# Substitutions in a minibinder against ribosomal RNA large subunit methyltransferase H

The target is ribosomal RNA large subunit methyltransferase H from a Clostridiales bacterium. The site spans two helical stretches and nearby loops.

Target sequence: MPVTVIAVGKMGDMYAQAAQQYVTRLQPYDKVRVVEVPDQREPDKPVPALMERAMDKEGQAILSHIKPQDHVIALCIEGRCMHSPGFARRMGELRDAGKTVVFVIGGSLGLHEQVLKRADQTLSLSDMTFPHQLARVMLLEQIYRAYKILAGERYHK

Starting binder, 67 residues: MTPRERGEEALRLIRRMRRTRSPRLYARYERRVLRLLRELMANPDDYEASDYFREALIAYAREEARR

Structure prediction before any mutation:
């Protein structure tokens, strides 16, 4: 099952190294790739119209990587929080259904409504707000754990 | 060092980063934290190391956001 993670913004070195470790470890299970879209600079003065325009531009860039048949999962705080076995079961269902899965992670500005409207479901990694770079690493870790669970491997001790 | 020892040391160093006013000490603590994080993530199949990595990375990200 192809898995794409669309994420806004660049990563600092530690976060990039951590993300790469999980992408490398995912290779035996599925093709997982990360697509990075440019973040928009937050306006010097947070006028609502300028903020909306920046978010819209990020949203358009995200949507340009999404095909009509893609199953889109948007990460947001308001999304459904799943524990690792529940998330693994969901990933297995999508794989068995022959889906192409696309995860979307916003930048510091969050996700424009147009992206949320396109999403087929939402996901929350935690009740806590994470910086977007950390969220990318945490998502890749959860995907890795999900494939380990689906393969019958255990995370004991 | 065990994964527990690495994780606990990383958390101690992050607290020192928060408290120090010395840029040289801050950089020294940060380099050691980053080394411990790399060691903790070296084997993702080690559940204990992965759990300590996650805890330490969250703490580091919060300190990074504060500065």

One stretch presents target Met14, Tyr15, Ala18 and Arg25, and the other Leu134, Val137, Arg145 and Lys148. The binder meets them with helices 2 and 3 and the connecting loop. All structures and binding effects here come from computation, not measurement. Each design is compared with the parent sequence, meaning the best so far.

## Design 1: D51E and R62I

The predicted annotation for D51E with R62I is affinity-neutral. On helix 3, glutamate keeps aspartate's salt bridge to target Arg145, while position 62 gives up only a glancing contact with target Met128. Neither substitution is kept.

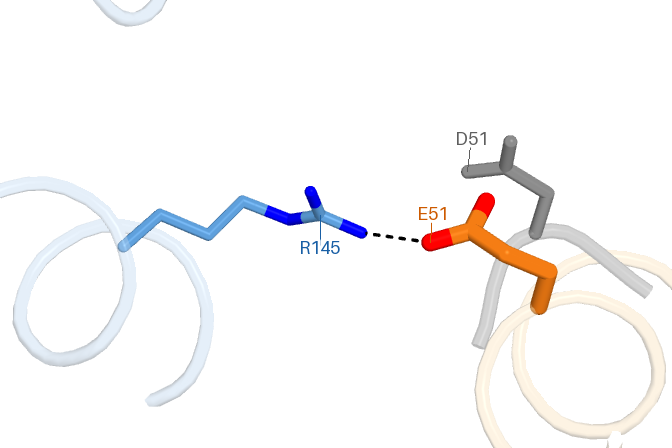
D51E beside target Arg145, with the old side chain gray, the new one orange and the target blue. These views use one predicted model apiece and draw its polar contacts as dashes; the text follows the consensus of the predictions, so the two can differ.

## Design 2: L37F, A42T and D51T

Incorporating L37F, A42T and D51T is predicted to reduce affinity. On helix 2, Phe37 still meets target Met14, and Thr42 keeps the backbone hydrogen bond to target Arg25. Uncharged Thr51 loses the salt bridge, a plausible cause, though some packing elsewhere also disappears. The parent sequence stays.

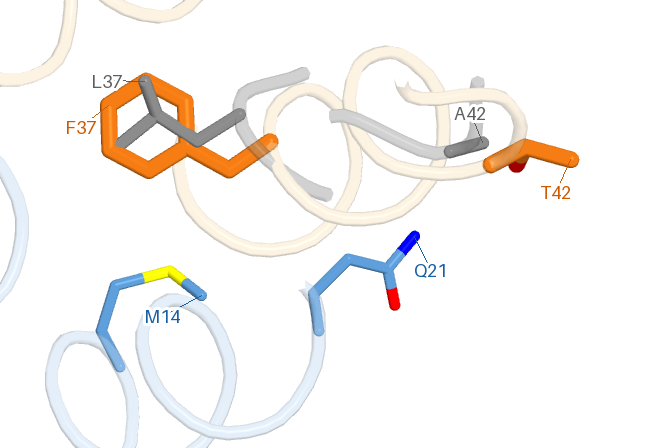
L37F and A42T with target Met14 and Gln21.

## Design 3: Y47W

For the Y47W variant, we'd expect binding on par with the parent's. Either ring on helix 3 hydrogen-bonds to the backbone of target Arg154 and rests against target Tyr155 and His156. Packing shifts from target Arg154 to Arg145, apparently an even trade, and the substitution isn't adopted here.

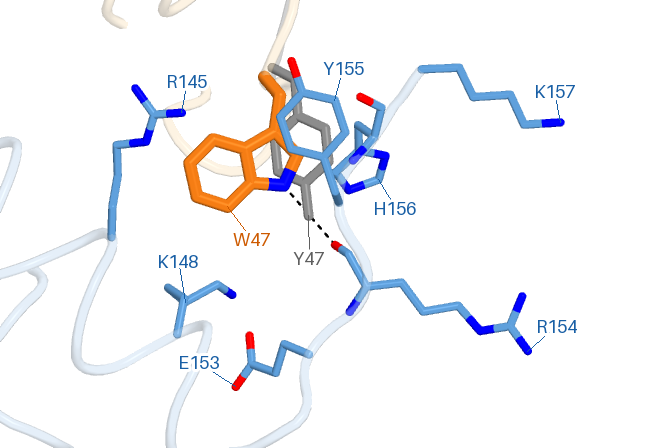
Y47W with target Arg145, Arg154, Tyr155 and His156.

## Design 4: D51S and A61K

Consider D51S with A61K, which greatly worsens predicted binding. No reliable complex emerges, so explanations are tentative. Serine removes the charge facing target Arg145, and lysine puts a long, charged chain where alanine sat against target Tyr15. Both are dropped.

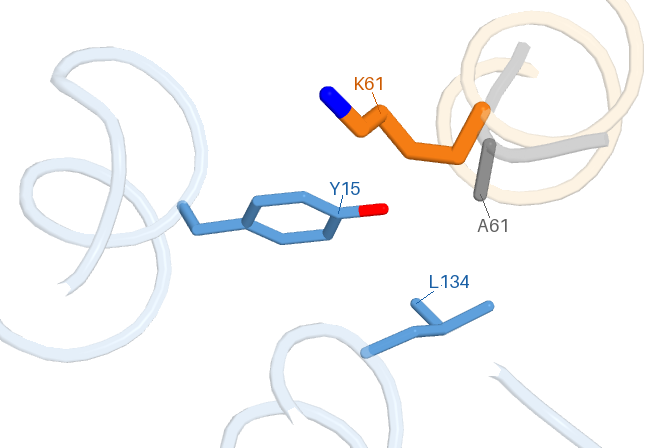
A61K with target Tyr15 and Leu134.

## Design 5: M41L and Y47W

In our computational screen, M41L with Y47W is predicted to strengthen binding. On helix 2, Leu41 keeps methionine's packing with target Ala18 and Gln21, leaves Gln17, and gains a backbone hydrogen bond to Arg25. Binder Trp47 now lies against target Arg145 and Lys148.

Since Y47W alone is neutral, the more compact leucine probably makes the difference, by itself or together with tryptophan. Both enter the parent sequence.

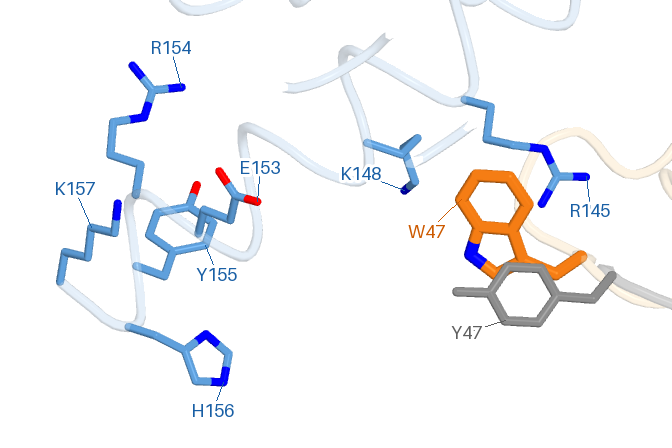
Y47W with target Arg145, Lys148 and Glu153 through Lys157.

## Design 6: D51L and F53L

The computed verdict on D51L with F53L is strongly affinity-reducing. Leu51 cannot form the salt bridge to target Arg145. Further along helix 3, Phe53 covered target Met14 and Ala18, whereas the smaller leucine only grazes target Tyr22. Either loss could matter, and neither substitution survives.

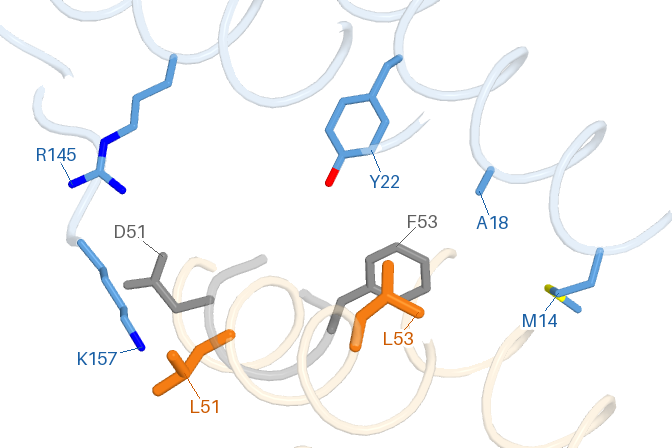
F53L and D51L with target Met14, Ala18, Tyr22 and Arg145.

## Design 7: L34Y and A61H

Introducing L34Y and A61H is expected to cut affinity sharply. Position 34 on helix 2 still meets target Met14. His61 adds a hydrogen bond to target Tyr15 and exchanges target Leu134 for Pro131.

Those contacts hardly explain the drop. Binder Arg38 and Arg62 lose their packing, so the bulkier rings may disturb their neighbors. The parent sequence is unchanged.

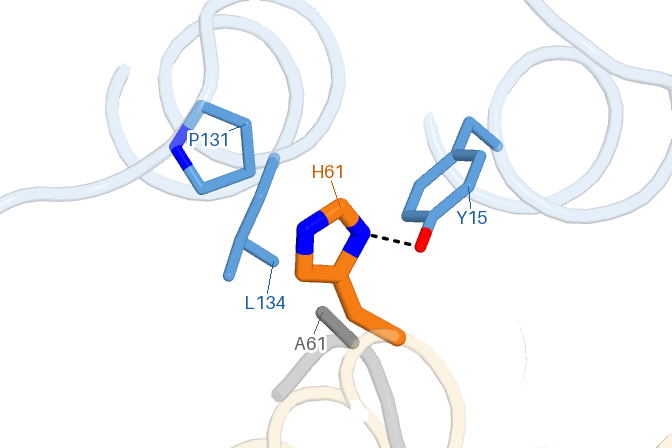
A61H with target Tyr15, Pro131 and Leu134.

## Design 8: A42I and E64L

With A42I and E64L, we'd expect far weaker binding than the parent's. The binder can't be placed with confidence. Leucine cannot reproduce the hydrogen bond from helix 3's Glu64 to target Tyr15, while isoleucine adds bulk where Ala42 had no persistent contact. Either could be responsible, and both are discarded.

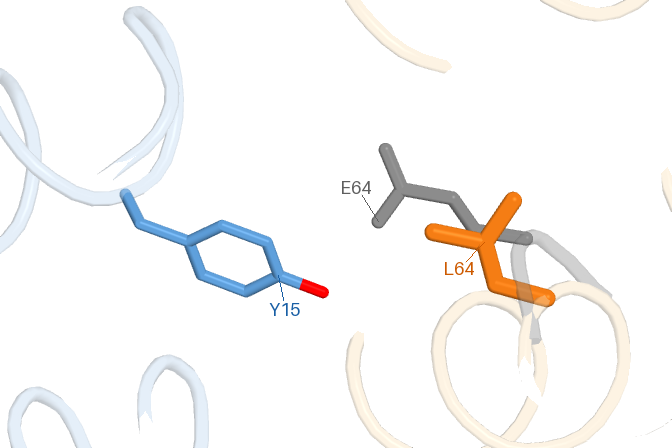
E64L with target Tyr15.

## Design 9: L57E

Take L57E, which makes modelled binding much worse. Leu57 on helix 3 nestles among target Tyr15, Leu134 and Val137. The variant has no dependable bound structure, but burying a carboxylate in this hydrophobic patch would likely strip its water with little in return. The parent keeps leucine.

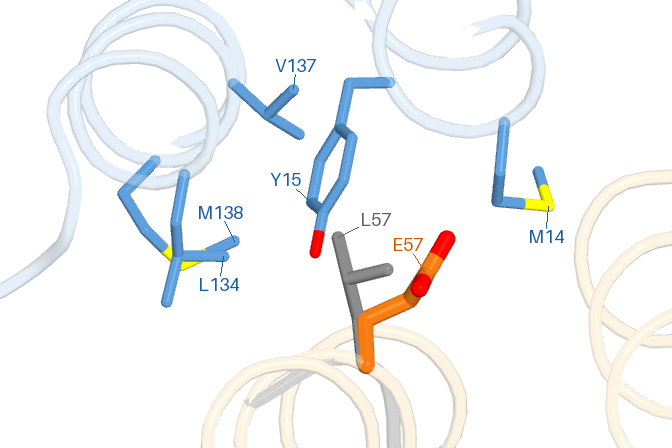
L57E laid onto the parent's pose, with target Met14, Tyr15, Leu134, Val137 and Met138.

## Design 10: N43G

Our calculations predict that N43G strengthens binding. Both residues, at the end of helix 2, only brush target Arg25. The change shows next door: binder Pro44 releases that arginine, and binder Asp45 gains packing and a salt bridge with it. Glycine's backbone freedom may let the loop settle more comfortably. N43G is carried forward.

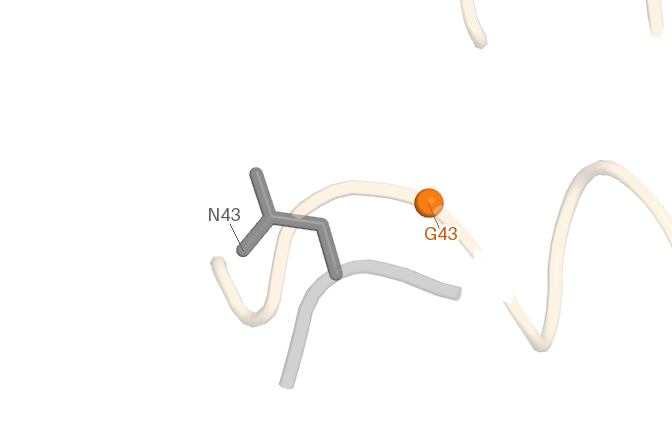
N43G, with no target residue near enough to draw.

## Design 11: P44V and Y60W

P44V with Y60W rates as affinity-enhancing in the prediction. In the loop, Val44 reaches target Tyr22 and Arg25, where proline had no lasting contact. On helix 3, Trp60 covers target Met14 and Tyr15, where tyrosine only skimmed the latter. Added nonpolar burial at either position could explain the gain. Both join the parent sequence.

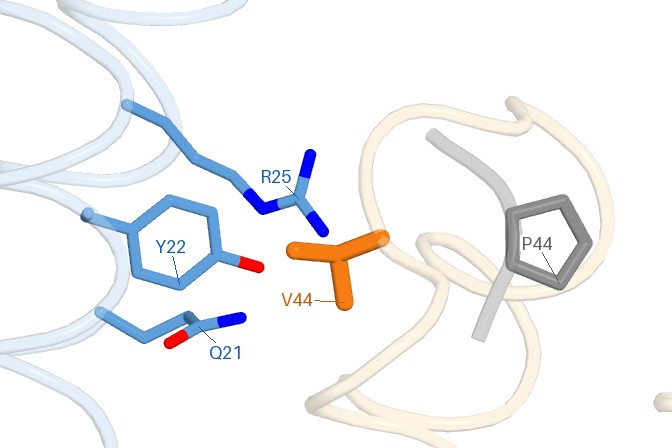
P44V, with the old binder laid onto the new pose, beside target Gln21, Tyr22 and Arg25.

## Design 12: D45Y, W47E and S50Q

Incorporating D45Y, W47E and S50Q lowers predicted affinity. Tyr45 still lies against target Arg25 but loses the salt bridge. Glu47 pairs with target Arg145 while surrendering most of tryptophan's packing. On helix 3, Gln50 trades serine's hydrogen bond to that arginine for contact with target Tyr144. The new charge pair seemingly can't cover the losses, so the parent stands.

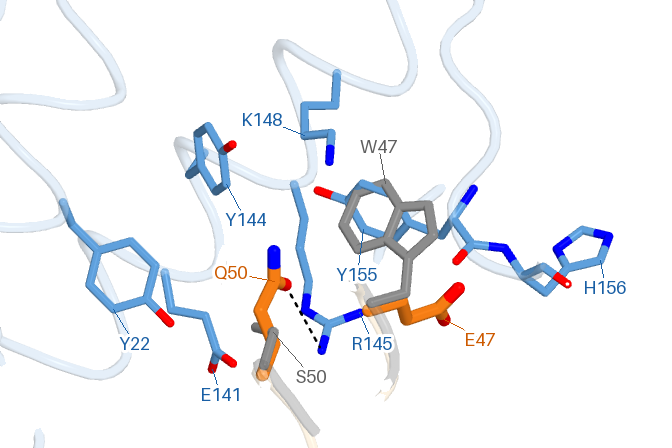
W47E and S50Q with target Tyr144, Arg145, Lys148 and Tyr155.

## Design 13: L41V and A42K

For L41V with A42K, we'd expect binding much like the parent's. Val41 loses target Gln17 but retains Ala18 and Gln21. Position 42 hydrogen-bonds to target Arg25 through its backbone, which lysine supplies just as alanine does. Neither is retained.

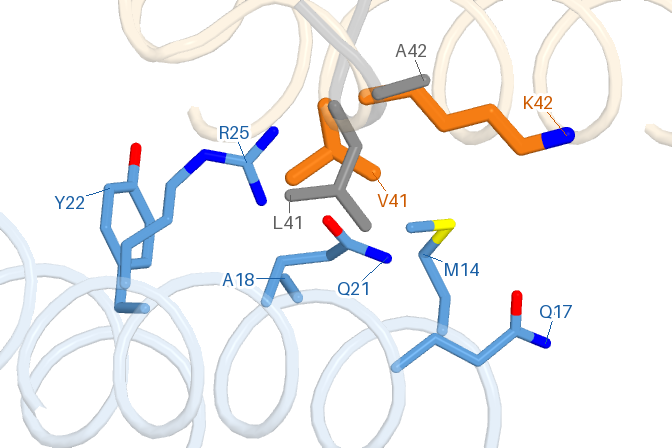
L41V and A42K with target Gln17, Ala18, Gln21 and Arg25.

## Design 14: L37A and L57M

Consider L37A with L57M, which worsens computed binding. Ala37 scarcely reaches target Met14, which leucine covered. Met57 picks up that methionine but lets go of target Leu134 and Val137, suggesting that shape matters alongside hydrophobicity. Binder Asp45 and Trp47 also lose hydrogen bonds. The pair is dropped.

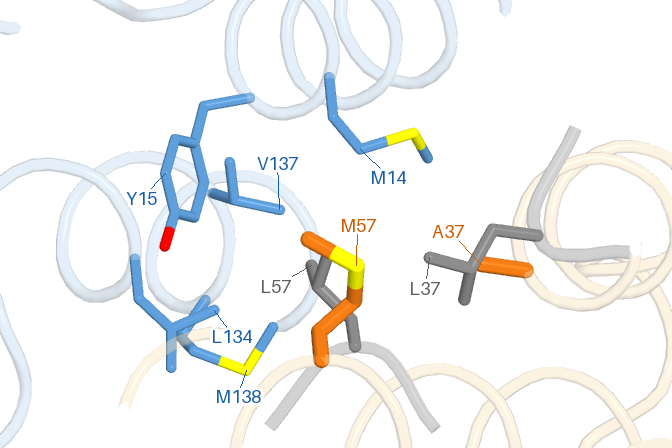
L57M and L37A with target Met14, Tyr15, Leu134 and Val137.

## Design 15: L37P and D45E

In our screen, L37P with D45E is predicted to weaken binding severely. There is no trustworthy complex to inspect. Proline may disrupt helix 2 where leucine met target Met14, and the longer Glu45 may fit target Arg25 differently despite keeping the charge. Neither goes forward.

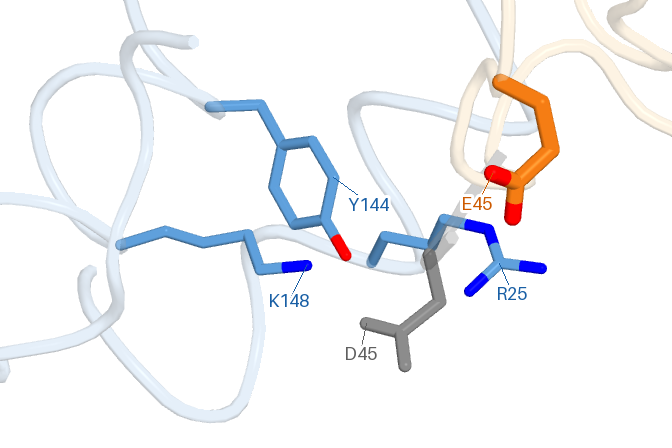
D45E laid onto the parent's pose, with target Arg25, Tyr144 and Lys148.

## Design 16: S50G, L57F and A61S

The predicted annotation for S50G, L57F and A61S together is affinity-enhancing. Phe57 keeps leucine's contacts with target Tyr15, Leu134 and Val137 and extends to Met14 and Ala18. Ser61 stays small while adding a hydrogen bond to target Tyr15 and packing with Leu134.

Gly50 forfeits the hydrogen bond to target Arg145. Fuller coverage of the hydrophobic patch plausibly outweighs that, though no substitution is tested alone. All three are kept.

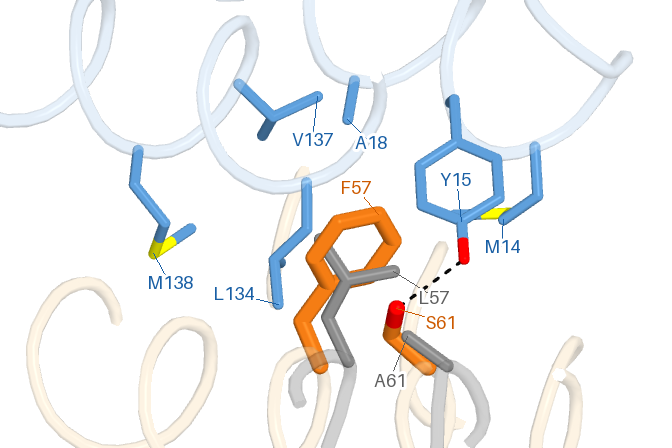
L57F and A61S with target Met14, Tyr15, Ala18, Leu134 and Val137.

## Design 17: V44A

Incorporating V44A isn't expected to alter affinity appreciably. Alanine only grazes target Tyr22 and Arg25, where valine made firmer contact, and binder Asp45 loses its salt bridge. Binder Leu41 regains a backbone hydrogen bond to target Arg25, which may compensate. Valine stays.

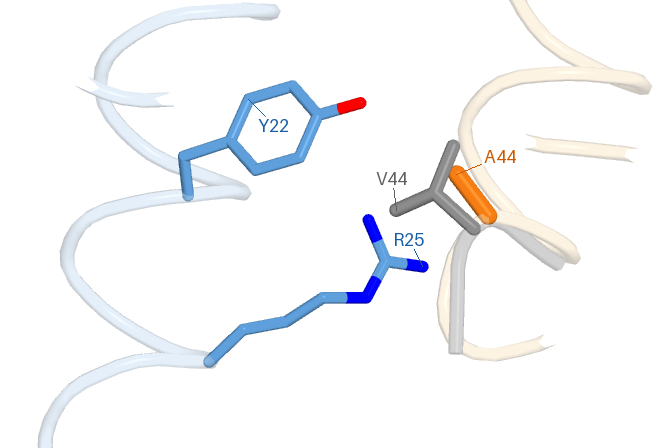
V44A with target Tyr22 and Arg25.

## The resulting binder

Design 16 is the best overall, with far better predicted binding than the start. It carries M41L, N43G, P44V, Y47W, S50G, L57F, Y60W and A61S.

Final sequence: MTPRERGEEALRLIRRMRRTRSPRLYARYERRVLRLLRELLAGVDDWEAGDYFREAFIAWSREEARR

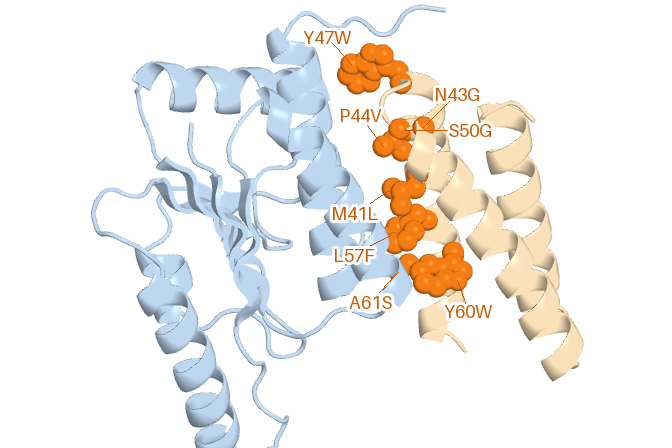
The final complex, with the target pale blue, the binder pale orange and side chains that differ from the start as orange spheres.

## What this target wants

The predictions favor broad hydrophobic coverage of target Met14, Tyr15, Ala18, Leu134 and Val137, supplied by binder Phe53, Phe57 and Trp60, with leucine or valine at 41. Beside target Tyr15, they favor a small residue at binder position 61 and a hydrogen-bonding one at 64.

On the basic side, the preferred designs pair an acid at binder position 51 with target Arg145 and place an aromatic ring at binder position 47. Near target Arg25, glycine is favored at binder position 43, while 44 accepts valine or alanine.

The clearest thing to avoid is a negative charge at binder position 57. Designs that lose the acid at 51, lose the ring at 47 or 53, put bulk at 61, or carry Pro37 or Leu64 also fare worse in the predictions, though those warnings rest on combined substitutions.